# Side-chain replacements in a minibinder against a DUF4178 protein

The target is a bacterial DUF4178 domain-containing protein.

Target sequence: MKITRSFGEYFKYSLHDAKVQKIEYTDGNLIFTLDYIFSYDNGDEQTHKAKIVFEKCDIDDLEIFVFDSTILDTFTGKRIELPQYKQEYSESEFEVITETYNWGRAVLKGWLWTEGNPVHCIMNIYFTGDMVYVIE

Starting binder sequence: GYKIRSVKFEFEGKTFEVFLLKDEDTDEITLQLFVEDDGDLSPDEADNPGPFVYQDKDVELIINFDEDLNIDITARSKKTGEELKIDLRN

Predicted starting complex, target first:
Amino acid sequence: MKITRSFGEYFKYSLHDAKVQKIEYTDGNLIFTLDYIFSYDNGDEQTHKAKIVFEKCDIDDLEIFVFDSTILDTFTGKRIELPQYKQEYSESEFEVITETYNWGRAVLKGWLWTEGNPVHCIMNIYFTGDMVYVIE
Amino acid sequence: GYKIRSVKFEFEGKTFEVFLLKDEDTDEITLQLFVEDDGDLSPDEADNPGPFVYQDKDVELIINFDEDLNIDITARSKKTGEELKIDLRN
Repeated sequence: MKITRSFGEYFKYSLHDAKVQKIEYTDGNLIFTLDYIFSYDNGDEQTHKAKIVFEKCDIDDLEIFVFDSTILDTFTGKRIELPQYKQEYSESEFEVITETYNWGRAVLKGWLWTEGNPVHCIMNIYFTGDMVYVIE
Repeated sequence: GYKIRSVKFEFEGKTFEVFLLKDEDTDEITLQLFVEDDGDLSPDEADNPGPFVYQDKDVELIINFDEDLNIDITARSKKTGEELKIDLRN
């Protein structure tokens, strides 16, 4: 089932606590594979296996900020692009805590789980197509 | 300099503060959202009039603003489905 996200009204699917297990880029689509996502109907929480697709994403504009620490007051860390992320963090999961959206900009903030303690991570995604939820 | 308008509110046990900053030289408007909650103090920014959407595990916020610094905020609880609406006009 494919659902295109709307941005002017309540949207029942939420990425909080979901772990991004794989990030792929093909044919202008940035594709996140997650363990599960949540939906809310009248307060009832349900989980779904899902992928998120950001269509018409310029991969050169994707920014991944990996912090040196678990607690964030100021940025200390590195800004990397998808190839370096995939090389260095192939066995890591990105746990989404918050999401923001404005005019084709998505900002996902959360925890990057490595072998040690998790570190803060921010993903800044620019796309000119739709944000599509592929839900099973 | 900047012309600043702000609103601060509590919802679902969290404190939210929204700033609209209008650059007096360029007329560009920036929204900054601050959320006092566990683990993340970084502001979220938008440079285009709404909608600006924020989500975490407890809340969805939808914020609209315009060039006159009018602000519409709808906060919705994921736990209860209850809404808080804030409408500030110049």

All structures and binding effects described here come from computation, not measurement.

## Trial 1: p.Gln55Trp

With p.Gln55Trp, the binder is predicted to bind far more loosely than the parent, meaning the best design so far, here the starting one. In strand 5, binder Gln55 pairs backbone to backbone with target Glu99, and also hydrogen-bonds to that residue and to the backbone of target Tyr13. The tryptophan variant cannot be placed reliably on the target. Its bulky ring probably cannot fit where a slender amide donates and accepts hydrogen bonds. Gln55 stays.

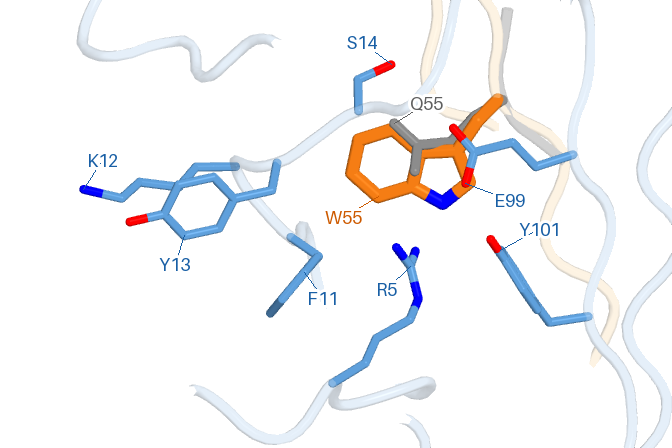
The p.Gln55Trp variant is laid onto the parent's pose, with the old side chain gray, the new one orange, and target residues including Tyr13 and Glu99 blue. In every panel, a dashed line is a polar contact in that particular model; some don't hold up in repeat predictions, and the text doesn't count them.

## Trial 2: p.Lys8Asp

The replacement p.Lys8Asp is predicted to enhance affinity. Neither lysine nor aspartate makes a lasting target contact from this position in strand 1. The charge is reversed, but the contacts do not explain the gain. This variant becomes the parent.

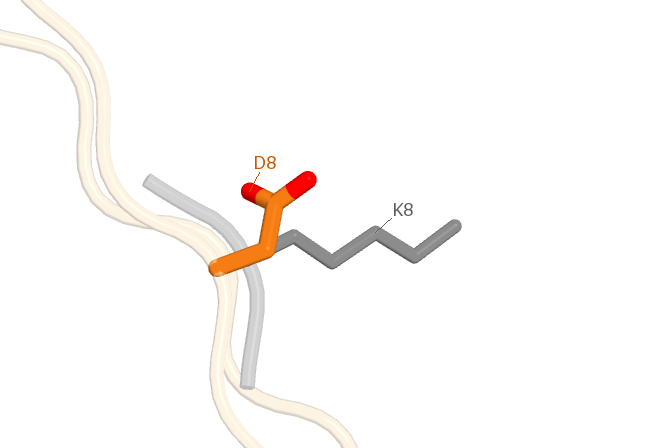
The site of p.Lys8Asp is shown, with no target residue near enough to draw.

## Trial 3: p.Asp40Met

As far as predicted binding goes, p.Asp40Met is about neutral. Binder Asp40, in strand 4, has no persistent partner, whereas the flexible, nonpolar methionine lies against target Ile97, Lys109, Gly110, Trp111 and His120. Meanwhile, binder Gln55 loses its packing against target Ser14, which may offset the added contact. The parent is unchanged.

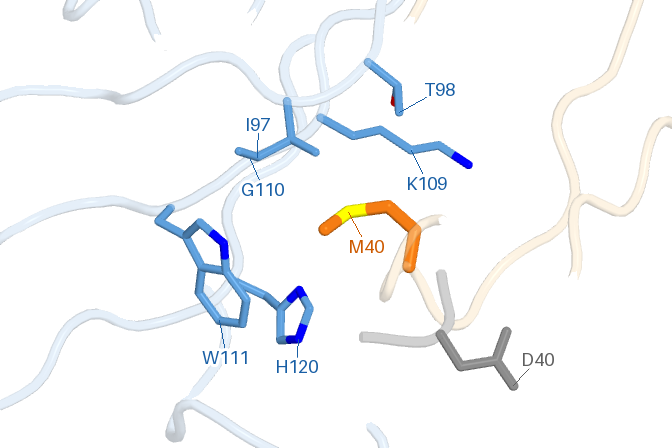
The replacement p.Asp40Met appears with target Ile97, Lys109, Trp111 and His120.

## Trial 4: p.Ala46Val

There is reason to expect that p.Ala46Val makes binding neither stronger nor weaker. Both small side chains rest against target Asn102 from strand 4, so there seems to be room for a branch. The backbones of binder Pro49 and Gly50 lose their hydrogen bonds to target Trp103, at no evident net cost. Ala46 is kept.

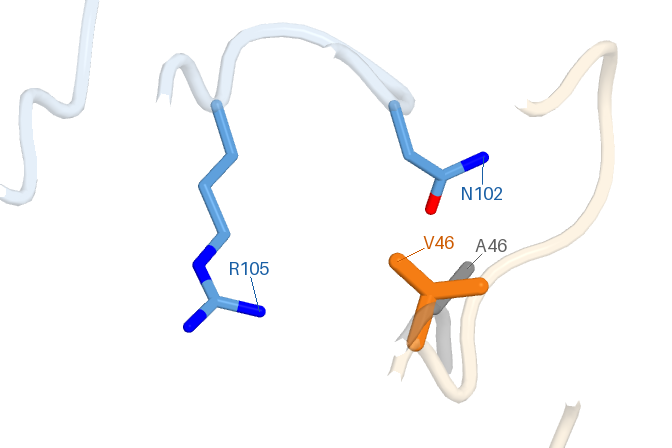
The replacement p.Ala46Val is shown beside target Asn102 and Arg105.

## Trial 5: p.Leu41Phe and p.Arg76Pro

Computed affinity for p.Leu41Phe with p.Arg76Pro shows a steep decline from the parent. Binder Leu41, in strand 4, contacts target Lys109 and His120, while binder Arg76, in strand 7, lies against target Tyr10. The variant has no dependable binding pose. Proline lacks a backbone amide hydrogen and may disrupt its strand, and phenylalanine may crowd its site, but the effects cannot be separated. Both are dropped.

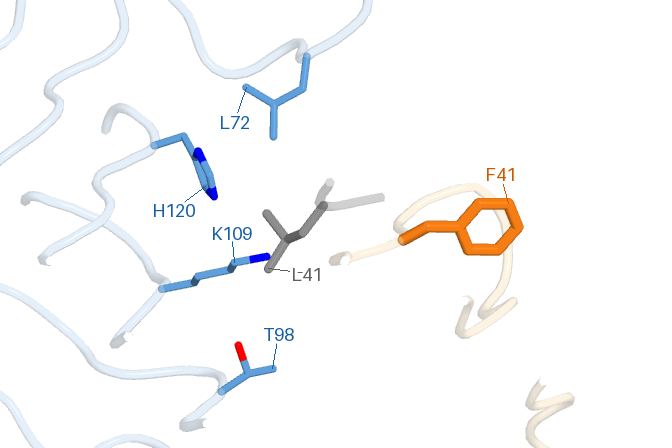
The replacement p.Leu41Phe is laid onto the parent's pose near target Leu72, Thr98, Lys109 and His120.

## Trial 6: p.Tyr54His

With p.Tyr54His, the binder is expected to bind more loosely than the parent. Both rings lie against target Thr98 and Thr100 from strand 5, so the partners alone do not explain the loss. The smaller, more polar histidine may cover the threonine methyl groups less well. Tyr54 stays.

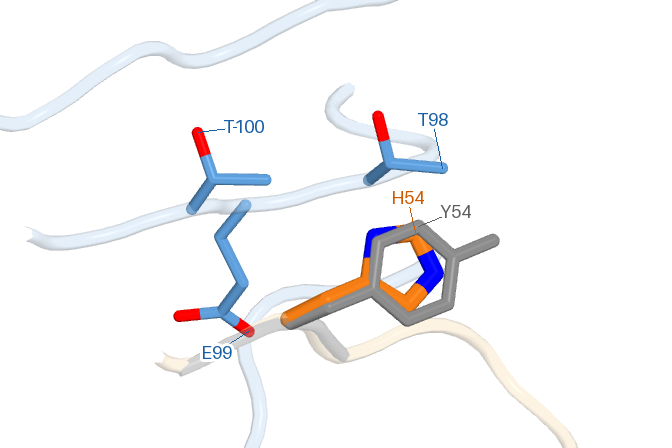
The replacement p.Tyr54His appears with target Thr98, Glu99 and Thr100.

## Trial 7: p.Phe52His

The replacement p.Phe52His is predicted to lower affinity. Binder Phe52, also in strand 5, rests on target Thr100, whereas histidine only grazes target Thr100, Tyr101 and Asn102. The backbone hydrogen bonds from binder Pro49 and Gly50 to target Trp103 also disappear. This target strand again seems to prefer a larger, less polar ring, and Phe52 is retained.

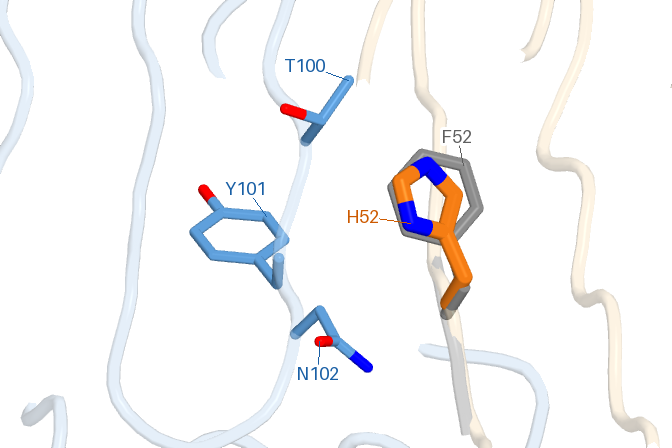
The replacement p.Phe52His is shown with target Thr100, Tyr101 and Asn102.

## Trial 8: p.Phe52Tyr and p.Lys57Thr

As far as modelled binding goes, p.Phe52Tyr with p.Lys57Thr is highly detrimental. Binder Tyr52 keeps the contact with target Thr100 and adds Asn102. In the loop after strand 5, threonine meets target His16 as lysine does. The losses lie elsewhere: binder Pro49 and Gly50 no longer hydrogen-bond to target Trp103, nor binder Gln55 to the backbone of target Tyr13. Either replacement could be responsible, and neither is kept.

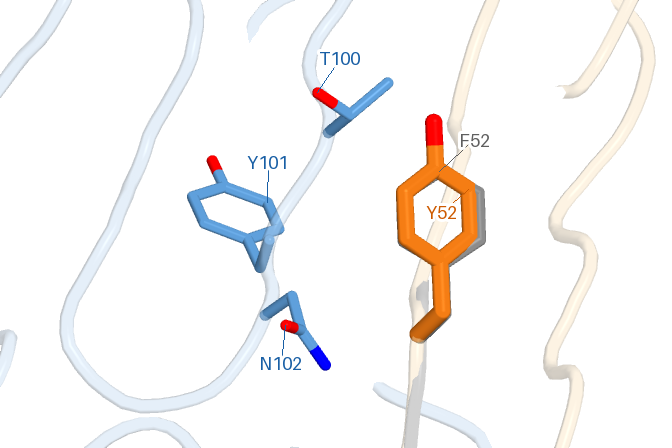
The replacement p.Phe52Tyr appears beside target Thr100, Tyr101 and Asn102.

## Trial 9: p.Lys57Leu

There is reason to expect that p.Lys57Leu makes binding much weaker. Binder Lys57 lies against target His16, but with leucine the model finds no convincing arrangement of the complex. Target Asp17 is nearby, so a long, positively charged side chain may suit this site better than a branched hydrocarbon. Lys57 stays.

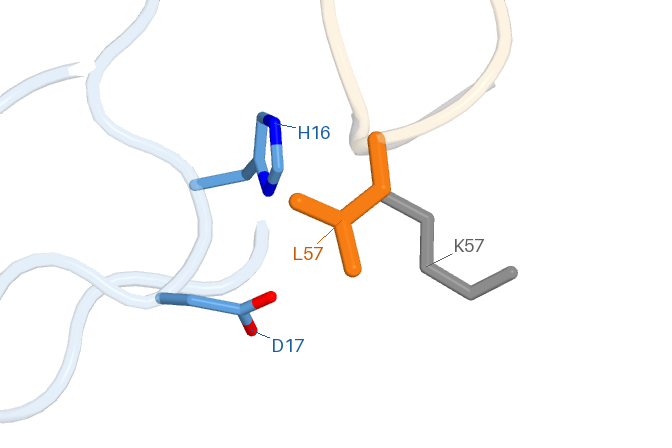
The p.Lys57Leu variant is laid onto the parent's pose beside target His16 and Asp17.

## Trial 10: p.Phe52Tyr and p.Asp56Glu

Predicted affinity for p.Phe52Tyr with p.Asp56Glu declines from that of the parent. Binder residue 52 still rests on target Thr100, and either acid at binder position 56 only brushes target Ser14, His16, Ile97 and Thr98. Binder Gln55 again loses its hydrogen bond to the backbone of target Tyr13. That shared loss casts suspicion on p.Phe52Tyr, although no trial isolates it. The parent stands.

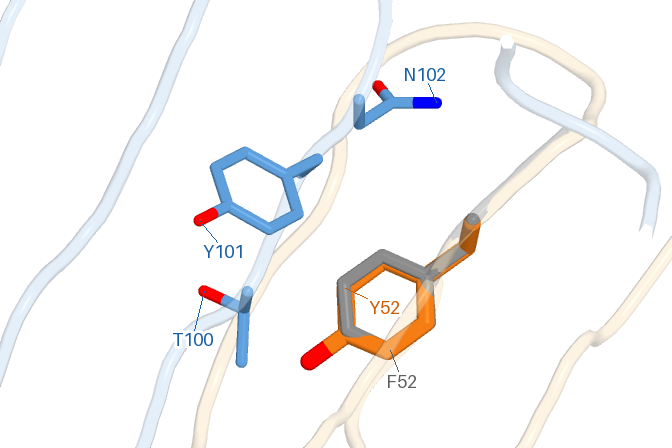
Target Thr100, Tyr101 and Asn102 are drawn around p.Phe52Tyr.

## Trial 11: p.Lys57Asn

With p.Lys57Asn, binding is predicted to be looser than in the parent. Asparagine still touches target His16. Binder Gln55 trades packing against target Ser14 for a hydrogen bond to target Arg5, and binder Asp40 gains contact with target Leu72. Touching the histidine is apparently not enough: asparagine, leucine and threonine all lack lysine's reach and charge. Lysine is kept.

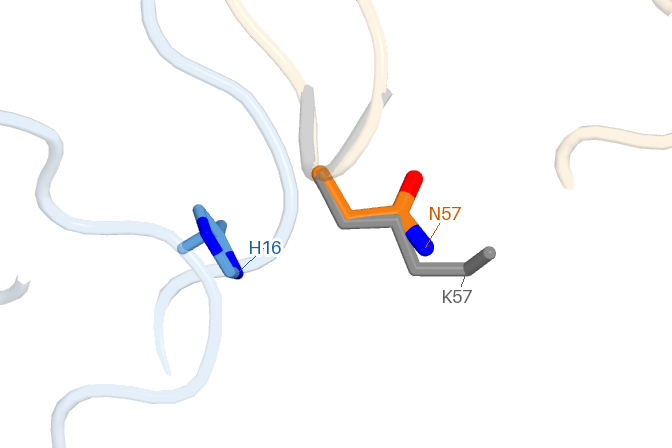
The replacement p.Lys57Asn is shown next to target His16.

## Trial 12: p.Leu41Arg and p.Tyr54His

The combination of p.Leu41Arg and p.Tyr54His is computed to lower affinity. The charged arginine gives up leucine's packing against target Lys109 and His120, perhaps repelled by the lysine. Binder His54 keeps target Thr98 but loses Thr100. Because p.Tyr54His is unfavorable alone, arginine's share is uncertain. Neither is carried forward.

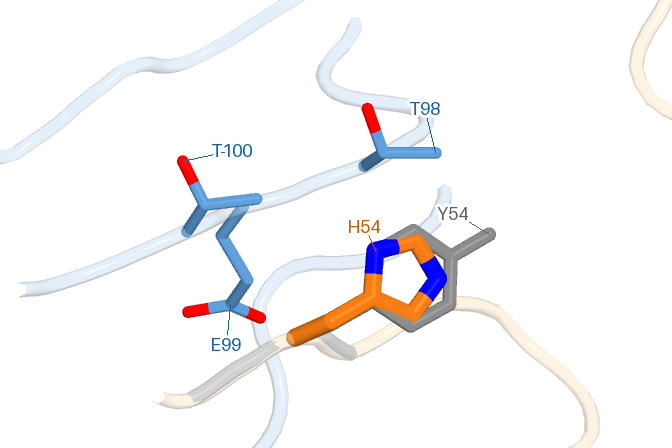
Target Thr98, Glu99 and Thr100 are drawn around p.Tyr54His.

## Trial 13: p.Asp25Glu and p.Glu60Gln

As far as predicted binding goes, p.Asp25Glu with p.Glu60Gln is beneficial. Binder position 25, in a loop, has no lasting target contact before or after. In strand 6, binder Gln60 loses glutamate's salt bridge to target Arg5 but still lies against target Tyr10 and hydrogen-bonds to the backbone of target Phe11. A neutral amide may be easier to bury near target Glu9, though neither replacement can be credited alone. Both enter the parent.

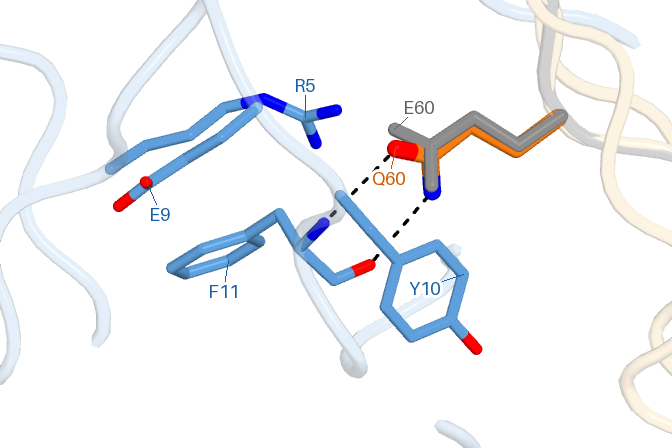
The replacement p.Glu60Gln appears with target Arg5, Glu9, Tyr10 and Phe11.

## Trial 14: p.Pro43Tyr

There is reason to expect that p.Pro43Tyr makes binding stronger. Binder Pro43, in strand 4, has no consistent target contact, whereas Tyr43 hydrogen-bonds through its backbone to target Lys109. The gain may therefore owe more to freeing the backbone from proline's constraints than to the aromatic ring. This variant becomes the parent.

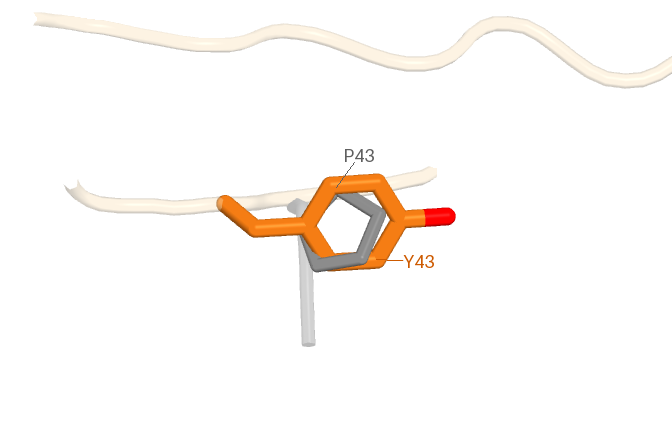
The site of p.Pro43Tyr is shown, with no target residue within drawing range.

## Trial 15: p.Glu45Leu and p.Tyr54Phe

Computed affinity for p.Glu45Leu with p.Tyr54Phe shows no real departure from the parent. In strand 4, binder Glu45 only skims target Arg105, while Leu45 hydrogen-bonds to it through the backbone. Binder Phe54 retains the packing against target Thr98 and Thr100. The tyrosine hydroxyl thus seems dispensable, unless the two replacements offset each other. Neither is adopted.

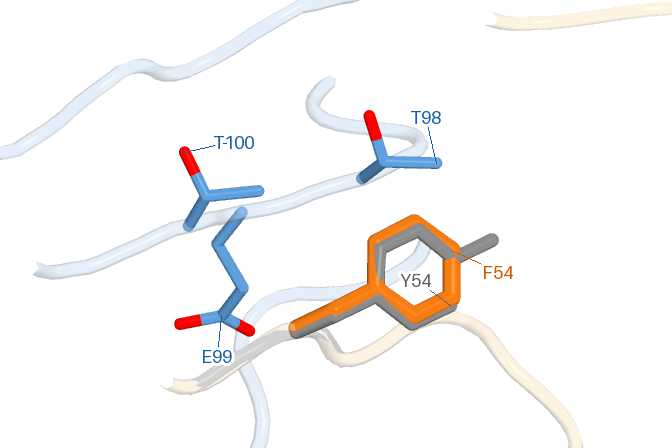
The replacement p.Tyr54Phe is shown with target Thr98, Glu99 and Thr100.

## Trial 16: p.Arg76Trp

With p.Arg76Trp, binding is expected to be on par with the parent's. Arginine and tryptophan both offer flat surfaces, and both lie against target Tyr10, suggesting that charge is not essential here. Binder Ile62 loses contact with target Gly8. Arg76 stays.

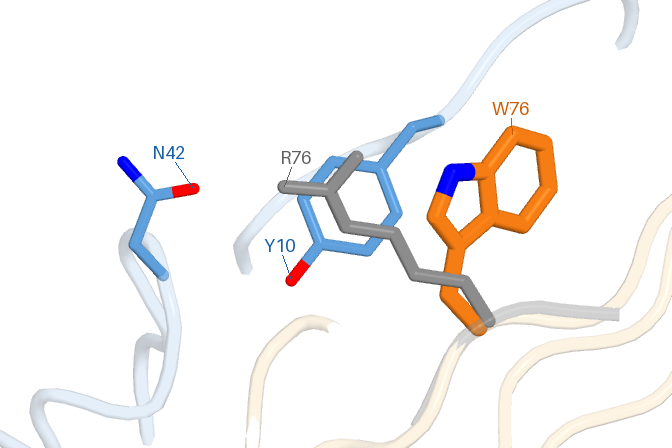
The replacement p.Arg76Trp appears beside target Tyr10 and Asn42.

## Trial 17: p.Pro49Phe

The replacement p.Pro49Phe is predicted to roughly preserve affinity. Binder Pro49, in the loop before strand 5, hydrogen-bonds through its backbone to target Trp103, while phenylalanine merely grazes target Asn102 and Trp103. As with p.Ala46Val, that bond appears expendable, and the large ring finds little to cover. Pro49 is retained.

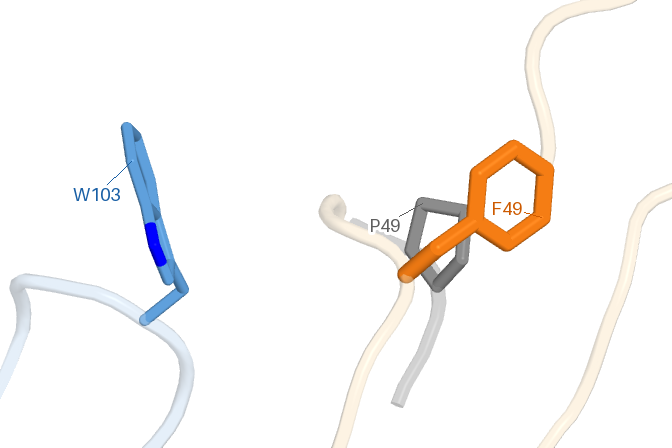
The replacement p.Pro49Phe is shown next to target Trp103.

## Trial 18: p.Asn48Asp

As far as modelled binding goes, p.Asn48Asp is about neutral. In the same loop, the similarly shaped aspartate keeps asparagine's backbone hydrogen bond to target Asn102 but not its packing against target Trp103. Binder Pro49 also loses its bond to that tryptophan, which again seems a minor partner. The parent is unchanged.

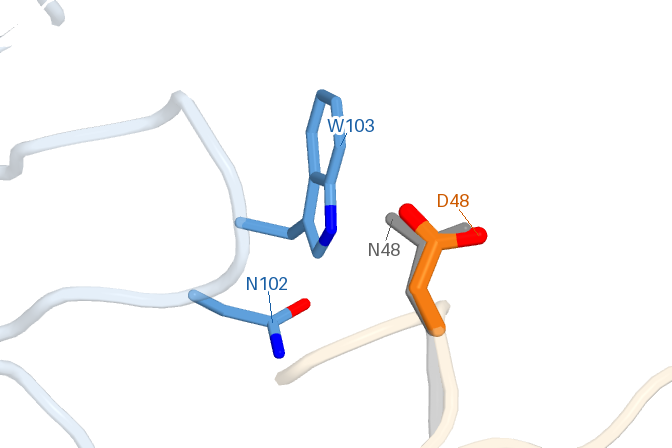
The replacement p.Asn48Asp appears with target Asn102 and Trp103.

## The final design

The best design is the variant from trial 14, carrying p.Lys8Asp, p.Asp25Glu, p.Pro43Tyr and p.Glu60Gln. It is predicted to bind far better than the starting design, and its interface is modelled with confidence.

Final binder sequence: GYKIRSVDFEFEGKTFEVFLLKDEETDEITLQLFVEDDGDLSYDEADNPGPFVYQDKDVQLIINFDEDLNIDITARSKKTGEELKIDLRN

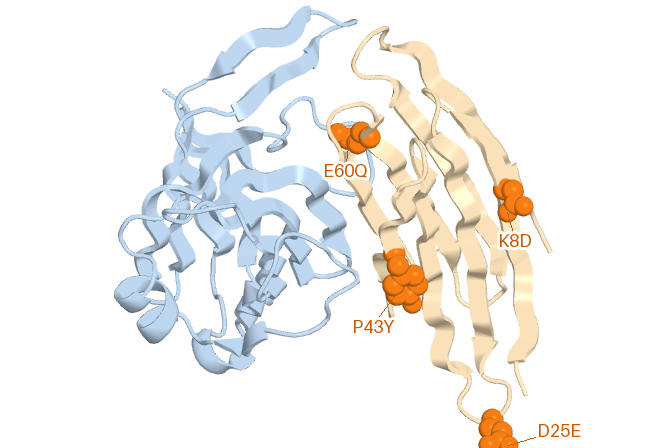
The final complex shows the target in pale blue and the binder in pale orange, with side chains that differ from the start as orange spheres.

## What this target wants from a binder

The predictions favor an interface built on binder strand 5, where Val53 and Gln55 pair with the backbones of target Tyr101 and Glu99. On the binder, they favor phenylalanine at 52 and tyrosine, or probably phenylalanine, at 54 to cover the target's threonines, glutamine at 55 for hydrogen bonding, and a long, positive lysine at 57 beside target His16.

Around this core, the favored design keeps a salt bridge from binder Asp44 to target Lys109 and has tyrosine in place of proline at 43. Binder Gln60 and a flat group at 76, arginine or tryptophan, meet target Tyr10. The support for binder Gln60 is shared with Glu25, and the benefit of binder Asp8 remains unexplained.

The predictions disfavor histidine at binder positions 52 and 54, tryptophan at 55, and shorter, uncharged residues at 57. Tyrosine at 52, proline at 76 and replacements of Leu41 are suspect, though tested only in pairs. Extra contact alone, as with methionine at 40, need not improve predicted binding.